# Antibody mutations at a helix and strand of acetolactate synthase

The binder, an antibody Fv, covers one face of a helix and the neighbouring strand on acetolactate synthase from Candidatus Cloacimonadota. This surface mixes charged and polar side chains with small hydrophobic patches.

Target sequence, possibly a single domain of the enzyme: MVYKIVLVKIDQRSTEATKVQGILTKYGCNIRVRLGLHEVSNEFCANDGLLVLEVQGEQNILENMISELNALEYVQVRLIEM

Starting Fv: VH: QVQLVQSGAEVKKPGASVKVSCETSGYNIAIFYMSWVRQAPGHGLEWMGWIFAAKGKINYAQKLQGRVTMTTDTSTSTAYMELRSLRSDDTAVYYCARFSLVTYALDYWGQGTLVTVSS VL: DIQMTQSPSSVSASVGDRVTITCRASQGISDYLAWFQHKPGKAPKLLIYAASRLQSGVPSRFSGSGSGTDFTLTISSLQPEDFATYYCQQSYSDSWTFGQGTRLEIK

Computed backbone of the complex, before any changes:
Amino acid sequence: MVYKIVLVKIDQRSTEATKVQGILTKYGCNIRVRLGLHEVSNEFCANDGLLVLEVQGEQNILENMISELNALEYVQVRLIEM
Amino acid sequence: QVQLVQSGAEVKKPGASVKVSCETSGYNIAIFYMSWVRQAPGHGLEWMGWIFAAKGKINYAQKLQGRVTMTTDTSTSTAYMELRSLRSDDTAVYYCARFSLVTYALDYWGQGTLVTVSS
Amino acid sequence: DIQMTQSPSSVSASVGDRVTITCRASQGISDYLAWFQHKPGKAPKLLIYAASRLQSGVPSRFSGSGSGTDFTLTISSLQPEDFATYYCQQSYSDSWTFGQGTRLEIK
């Protein structure tokens, strides 16, 4: 069994959170597990974070999802298979 | 189905320019990187650069910097590569190719466009 | 730019042979390495991505291995349609350089 993990890195300069959520909703059937990670400091929350997505589906659908996310300003995306 | 269809062969004189088109279908050209690759006779594949329209980013091979322009027209789903100040050693087959963030590789290629530069 | 050096420059082999082609990067590139097959008059074809992953529609006799700086492409049992030139390419940096190519010829 091969796990497909998408890492979504959101830089603190990003204002694209609503678009990120819209894309995750659009591809909701392709996301098995979603985990948000971010560091909280003594200052209040930064805009940056890391989403970890376990994904499933046809390669062309995952390509579109990943490319849509990566097209967002200050958002970087990587697929890892293990 | 993803498909990349390039413009036809061209014959040019030294000093002229050439603009090769790559019409895409089956995916959104704006959110995938597009790369251009050429092969001169008797030589290997040479990466020329890439363009990523969604973020307005471009990177050209150093040896071509200043002579190449890559553009995208998202309304027609077409990528363009223009090479200026042509020399005889620019004679090559020119390919467009899509880059996938799933494979991190050039997974779909155009059929190639022969550009001949001769006196 | 990251230099990609392939070895050998050419190899002569017979149908049924096991063939191994190597590619060395001038610096570490993790697994950002792809292998392509290129035949005259055709576009290059992606065989292997992420150093070891088989592209859809590619026969299982093709395999890739390695990470970091040293990579190999192996054809386990050479078929007549496998005579071609093979290229590695790195996508670790922003400049996606190719190796110089390895020509696989019928013996």
């Amino acid at each position: 069994m091969v796990y497909k993990i998408v890492l979504v890195k959101i830089d603190q300069r990003s204002t694209e959170a609503t678009k990120v959520q819209g894309i995750l909703t659009k591809y909701g059937c392709n996301i098995r597990v979603r985990l948000g990670l971010h560091e909280v400091s003594n200052e209040f929350c930064a805009n940056d974070g890391l989403l970890v997505l376990e994904v499933q589906g046809e390669q062309n659908i995952l390509e579109n999802m990943i490319s849509e996310l990566n097209a967002l300003e200050y958002v970087q995306v990587r697929l890892i298979e293990m | 189905q993803v498909q990349l269809v390039q413009s036809g062969a061209e014959v040019k004189k030294p000093g002229a320019s050439v603009k090769v088109s790559c019409e895409t279908s089956g995916y959104n050209i704006a959110i995938f990187y597009m790369s251009w690759v050429r092969q001169a006779p008797g030589h290997g594949l040479e990466w020329m650069g890439w363009i990523f329209a969604a973020k307005g980013k471009i990177n050209y091979a150093q040896k071509l910097q200043g002579r190449v322009t890559m553009t995208t027209d998202t309304s027609t789903s077409t990528a363009y590569m223009e090479l200026r100040s042509l020399r005889s050693d620019d004679t090559a087959v020119y390919y467009c190719a899509r880059f996938s963030l799933v494979t991190y590789a050039l997974d779909y290629w155009g059929q190639g466009t022969l550009v001949t530069v001769s006196s | 730019d990251i230099q990609m050096t392939q070895s050998p420059s050419s190899v002569s082999a017979s149908v049924g042979d096991r063939v191994t082609i190597t590619c060395r990067a001038s610096q570490g590139i993790s697994d950002y390495l792809a292998w392509f097959q290129h035949k005259p008059g055709k576009a290059p074809k992606l065989l292997i991505y992420a150093a070891s992953r088989l592209q859809s529609g590619v026969p299982s006799r093709f395999s890739g291995s390695g990470s970091g700086t040293d990579f190999t492409l192996t054809i386990s049992s050479l078929q007549p349609e496998d005579f071609a030139t093979y290229y590695c390419q790195q996508s670790y940096s922003d400049s996606w350089t190719f190796g110089q190519g390895t020509r696989l010829e019928i013996k």

All structures and effects come from computational prediction of the interface, with nothing measured in the laboratory. The prefixes H: and L: mark the binder's heavy and light chains, and target residues have no prefix. Numbering is sequential along each chain. Each mutant is made from and compared with the reference, the best design up to that point.

## Heavy-chain loops along the helix

Mutant 1 combines H:K55N and H:L101M. H:Lys55 hydrogen-bonds to the backbone of Asn70, Leu72 and Val75 and rests against Ala71, while H:Leu101 lies against Ile66 and Asn70. The mutant's complex is predicted to be looser than the reference's. H:Asn55 only grazes Ala71, and H:Met101 keeps Asn70 but loses Ile66. Asparagine is probably too short to reach the backbone at the helix end, although either mutation could be responsible.

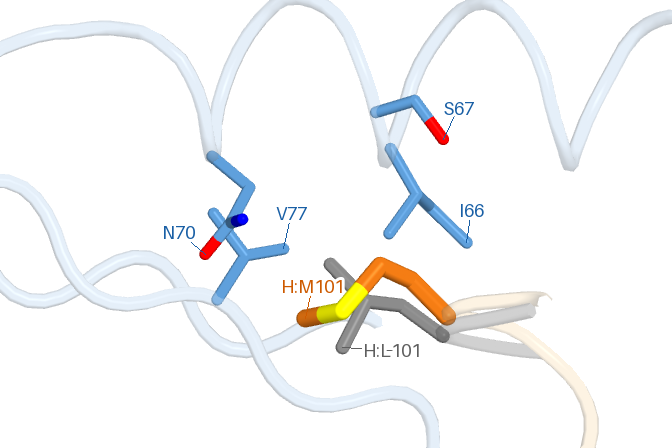
H:L101M beside Ile66, Ser67, Asn70 and Val77, with the old side chain gray, the new one orange and target residues blue. The close-ups each come from a single predicted structure, whose polar contacts are dashed; the discussion ignores those that don't recur across predictions.

Mutant 2 carries H:I31N and H:L101V. H:Ile31 covers Ser67, Glu68 and Ala71, and H:Leu101 meets Ile66 and Asn70. The pair is expected to impair binding. The binder cannot be placed reliably, so a loss of hydrophobic packing is only a tentative explanation.

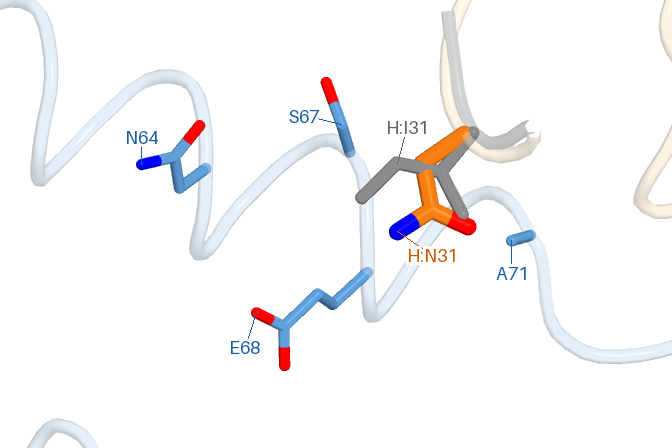
H:I31N with Asn64, Ser67, Glu68 and Ala71.

## Glu63 and the interface rim

Mutant 3 introduces H:S100M and L:D31T. H:Ser100 hydrogen-bonds to Glu63, and L:Asp31 brushes Arg78. Predicted affinity holds steady, and the reference stays. H:Met100 lies against Glu63, while L:Thr31 makes no lasting contact. Glu63 loses its salt bridge to H:Arg98, but gains hydrogen bonds to the backbone of H:Leu101 and H:Val102 and no longer sits close to H:Asp107. These changes may cancel.

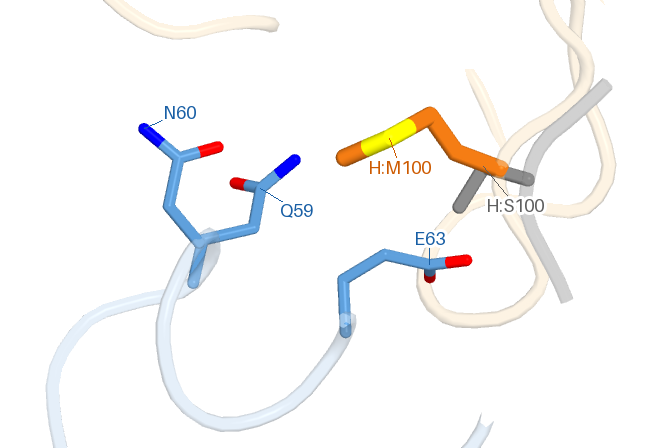
H:S100M with Gln59, Asn60 and Glu63.

Mutant 4 pairs H:K57E with L:D31N. H:Lys57 has no stable target contact, and L:Asp31 only skims Arg78. The resulting complex is predicted to be tighter, and this mutant becomes the reference. Neither new residue steadily touches the target. L:Arg53 gains contact with Val2 and L:Tyr32 loses its packing against Arg78, but these shifts do not explain the gain.

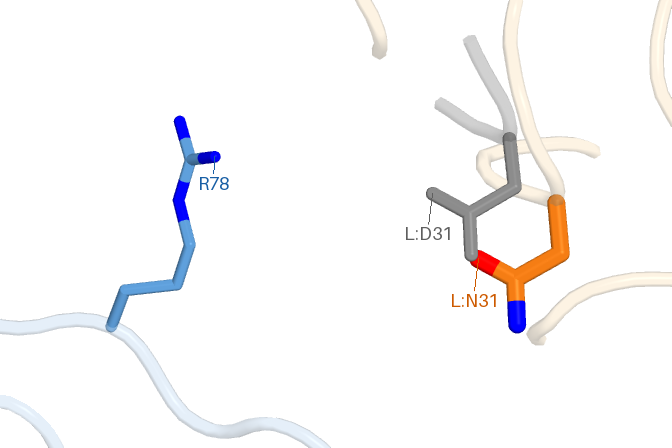
L:D31N with Arg78.

Mutant 5 carries only H:D107A, at an aspartate that lies near Glu63. The mutation is predicted to improve binding and is carried forward. H:Ala107 makes no persistent contact, H:Ser100 now packs against Glu63, and H:Val102 loses Leu79. The likely benefit is relief of repulsion between neighbouring carboxylates.

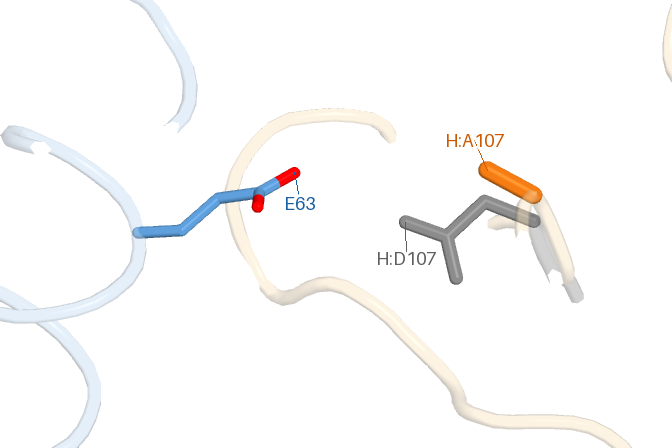
H:D107A with Glu63.

Mutant 6 introduces H:Y33L and H:S100R. H:Tyr33 grazes Asn70, while H:Ser100 packs against and hydrogen-bonds to Glu63. Predicted affinity falls sharply. H:Leu33 has no stable contact, whereas H:Arg100 forms a salt bridge with Glu63 and a hydrogen bond to Asn60. Elsewhere, H:Val102 loses Leu62, L:Arg53 loses Val2, and H:Tyr104 loses its hydrogen bond to the Leu79 backbone. Accommodating arginine may displace CDR-H3, though H:Y33L could also contribute.

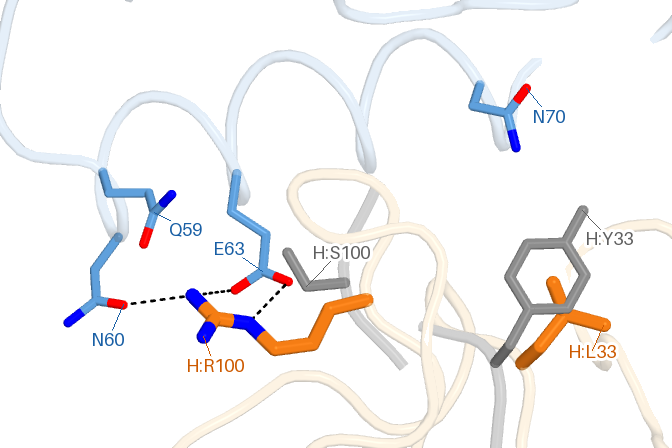
H:S100R and H:Y33L with Gln59, Asn60, Glu63 and Asn70.

Mutant 7 combines H:S100H and H:V102I. The serine engages Glu63, and the valine sits against Gln59, Leu62 and Glu63. This complex is expected to be looser than the reference's. Yet H:His100 keeps a hydrogen bond to Glu63 and reaches Gln59, while H:Ile102 adds Ile66 and Leu79. The broader contacts do not account for the decline.

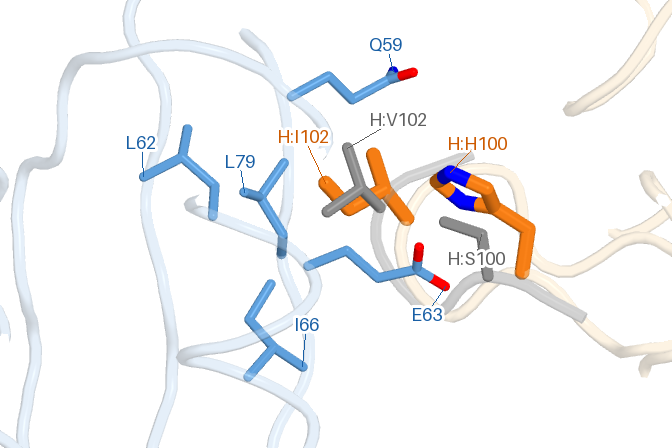
H:V102I and H:S100H with Gln59, Leu62, Glu63, Ile66 and Leu79.

## The middle of the helix and the adjacent strand

Mutant 8 carries H:F32Y and H:F52L. H:Phe32 lies across Glu63, Asn64 and Ser67, and H:Phe52 rests on Ala71. The pair is predicted to improve binding, and both mutations enter the reference. H:Tyr32 still covers Glu63 and Ser67 and now hydrogen-bonds to the side chain and backbone of Asn64. H:Leu52 only brushes Asn70, to which H:Tyr33 gains a hydrogen bond. The added hydroxyl plausibly suits this polar stretch, but its effect is not isolated.

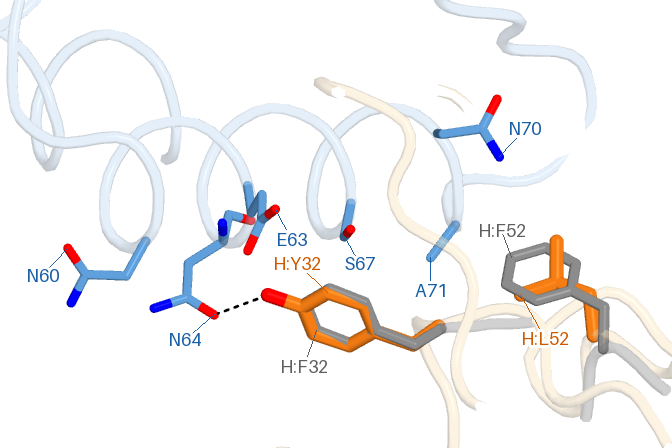
H:F32Y and H:F52L with Glu63, Asn64, Ser67, Asn70 and Ala71.

Mutant 9 introduces H:L52I and H:Y104T. H:Leu52 lightly touches Asn70, and H:Tyr104 hydrogen-bonds to the Leu79 backbone. Computed affinity drops steeply. H:Ile52 keeps the marginal contact, but H:Thr104 has no steady partner. Threonine's inability to reach the strand seems the likelier cause.

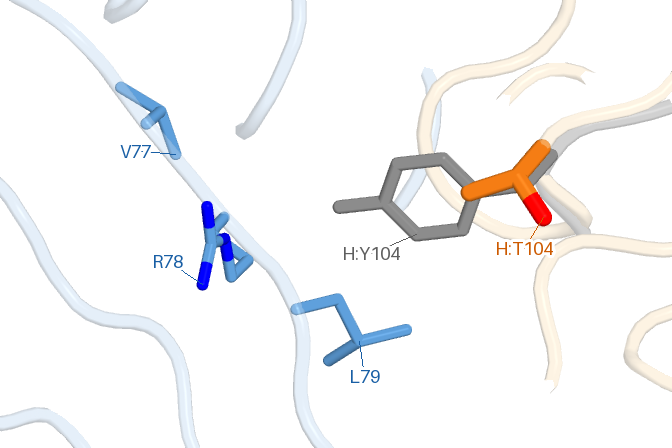
H:Y104T with Val77, Arg78 and Leu79.

Mutant 10 pairs H:I31R with L:Y32W. H:Ile31 covers Ser67, Glu68 and Ala71, and L:Tyr32 hydrogen-bonds to Arg78. The complex is predicted to be far looser than the reference's. H:Arg31 loses Ser67 without forming a salt bridge to Glu68, and L:Trp32 trades the hydrogen bond for packing. H:Tyr32 also loses its bond to the Asn64 backbone, so the cost may arise at both helix and strand.

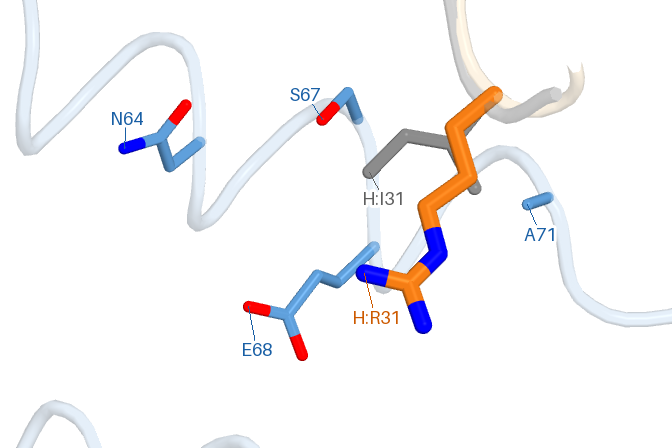
H:I31R with Asn64, Ser67, Glu68 and Ala71.

Mutant 11 carries H:T103N, at a threonine that just reaches Gln59 and Glu63. The mutation is expected to impair binding. H:Asn103 grazes only Gln59, H:Ser100 loses its packing against Glu63, and H:Tyr104 switches from the Leu79 backbone to Arg78. The threonine may therefore help to position its neighbours in the loop.

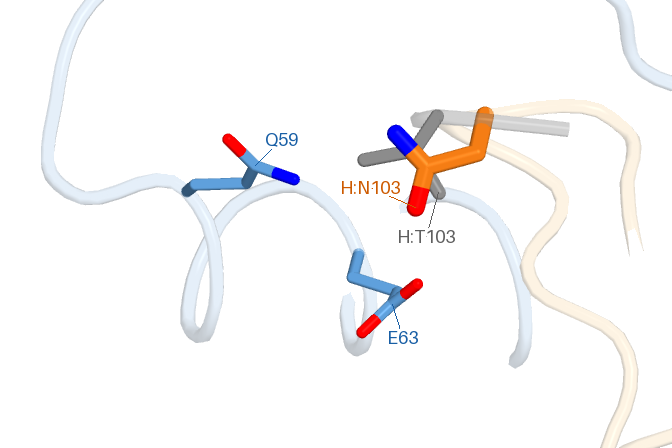
H:T103N with Gln59 and Glu63.

Mutant 12 modifies the binder through L:Y32D, replacing the tyrosine that hydrogen-bonds to Arg78. Predicted affinity is about unchanged, and the mutation is not kept. L:Asp32 forms a salt bridge with Arg78, and H:Tyr108 engages Glu63. H:Tyr104 settles against Arg78 and gives up its bond to Leu79, which may offset these gains.

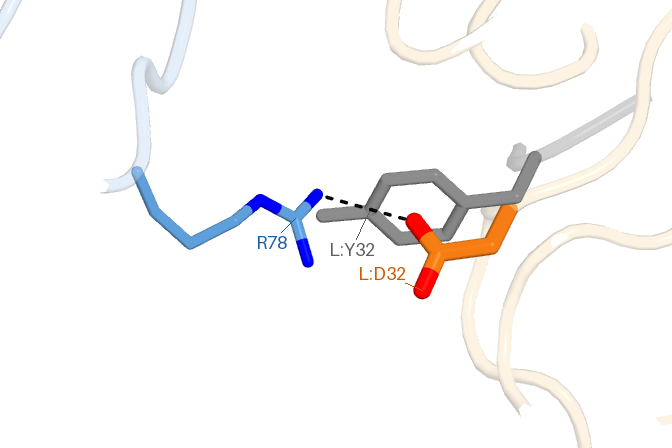
L:Y32D with Arg78.

## CDR-H1 and the base of CDR-H3

Mutant 13 combines H:I31L with the reversion H:Y32F. The isoleucine covers Ser67, Glu68 and Ala71, and the tyrosine hydrogen-bonds to Asn64. The complex is computed to be looser than the reference's. H:Leu31 only skims the same patch, while H:Phe32 still meets Glu63 and Ser67 but lacks the bonds to Asn64. Both the altered branching and the missing hydroxyl may matter.

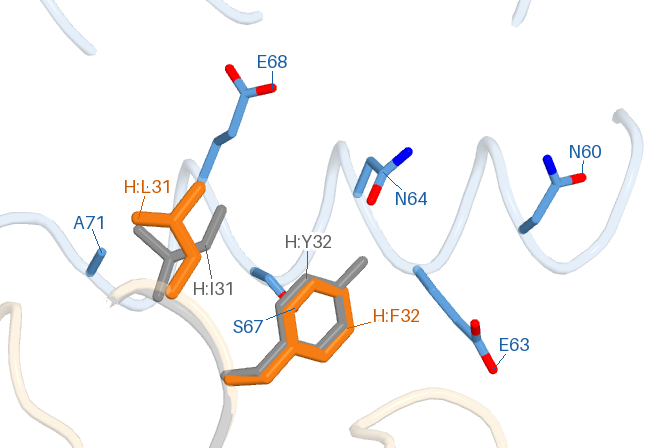
H:Y32F and H:I31L with Glu63, Asn64, Ser67, Glu68 and Ala71.

Mutant 14 carries H:I31S and H:Y104L, replacing the isoleucine on the helix and the tyrosine bonded to Leu79. The pair is predicted to impair binding severely. H:Ser31 scarcely reaches Ser67 and Ala71, and H:Leu104 has no stable contact. H:Tyr32 loses its bond to the Asn64 backbone, and H:Tyr33 its bond to Asn70. The shorter side chains presumably fit both helix and strand less closely.

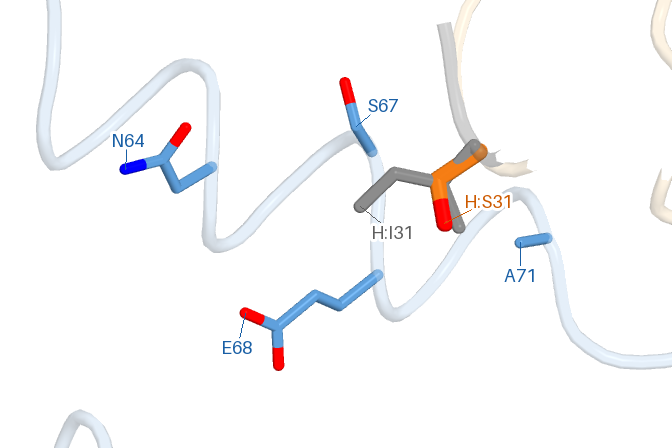
H:I31S with Asn64, Ser67, Glu68 and Ala71.

Mutant 15 introduces H:R98Y at the arginine that forms a salt bridge with Glu63. Predicted affinity falls sharply. H:Tyr98 touches and hydrogen-bonds to Glu63, but H:Tyr32 and H:Ser100 lose their packing there, and H:Tyr32 releases the Asn64 backbone. A neutral ring probably substitutes poorly for the charge and disturbs its neighbours. Mutant 3 tolerates losing this salt bridge, perhaps because backbone hydrogen bonds compensate.

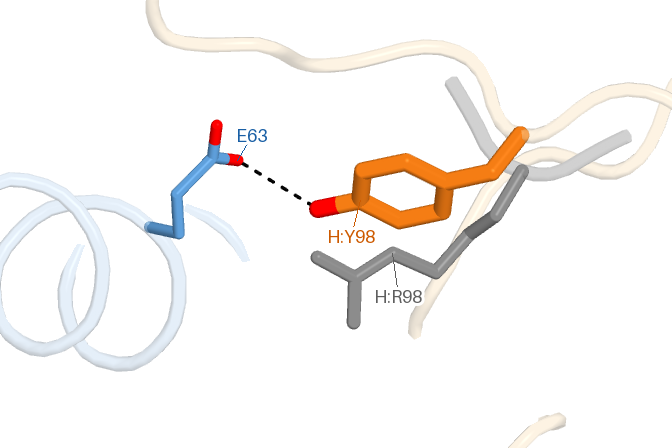
H:R98Y with Glu63.

## The whole interface

Mutant 8 is the best design overall, carrying H:F32Y, H:F52L, H:K57E, H:D107A and L:D31N. It is predicted to bind far better than the starting Fv, and its interface is modelled with confidence.

Final Fv: VH: QVQLVQSGAEVKKPGASVKVSCETSGYNIAIYYMSWVRQAPGHGLEWMGWILAAKGEINYAQKLQGRVTMTTDTSTSTAYMELRSLRSDDTAVYYCARFSLVTYALAYWGQGTLVTVSS VL: DIQMTQSPSSVSASVGDRVTITCRASQGISNYLAWFQHKPGKAPKLLIYAASRLQSGVPSRFSGSGSGTDFTLTISSLQPEDFATYYCQQSYSDSWTFGQGTRLEIK

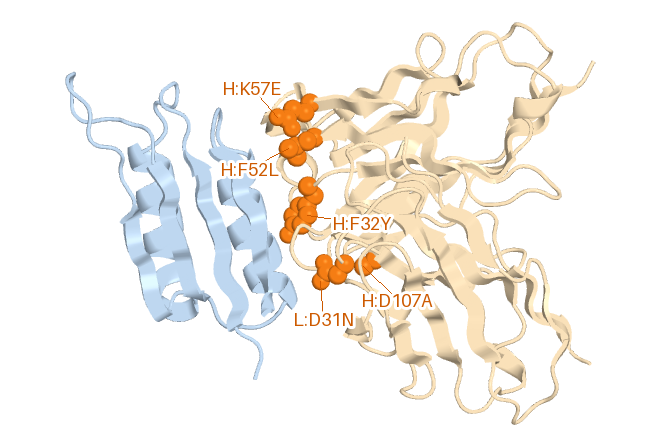
The final complex, with the target pale blue, the binder pale orange and side chains that differ from the start as orange spheres.

Around Glu63, the predictions favor arginine at H:98, serine at H:100 and a neutral residue such as alanine at H:107. Along the helix, they favor aliphatic packing from H:Ile31, H:Leu101 and H:Val102, tyrosines at H:32 and H:33 to bond with Asn64 and Asn70, and the long H:Lys55 to reach the backbone at the helix end. On the strand, they favor H:Tyr104 bonded to Leu79, with H:Thr103 beside it. Arg78 accepts tyrosine or aspartate at L:32, and Glu81 pairs with L:Arg53, which is never varied. Many of these preferences rest on double mutants and remain provisional.

The predictions argue against a carboxylate beside Glu63, an aromatic ring in place of H:Arg98, shorter side chains at H:55 or H:104, and replacement of H:Ile31. Larger CDR-H3 side chains can add contacts, or even a salt bridge, without raising predicted affinity.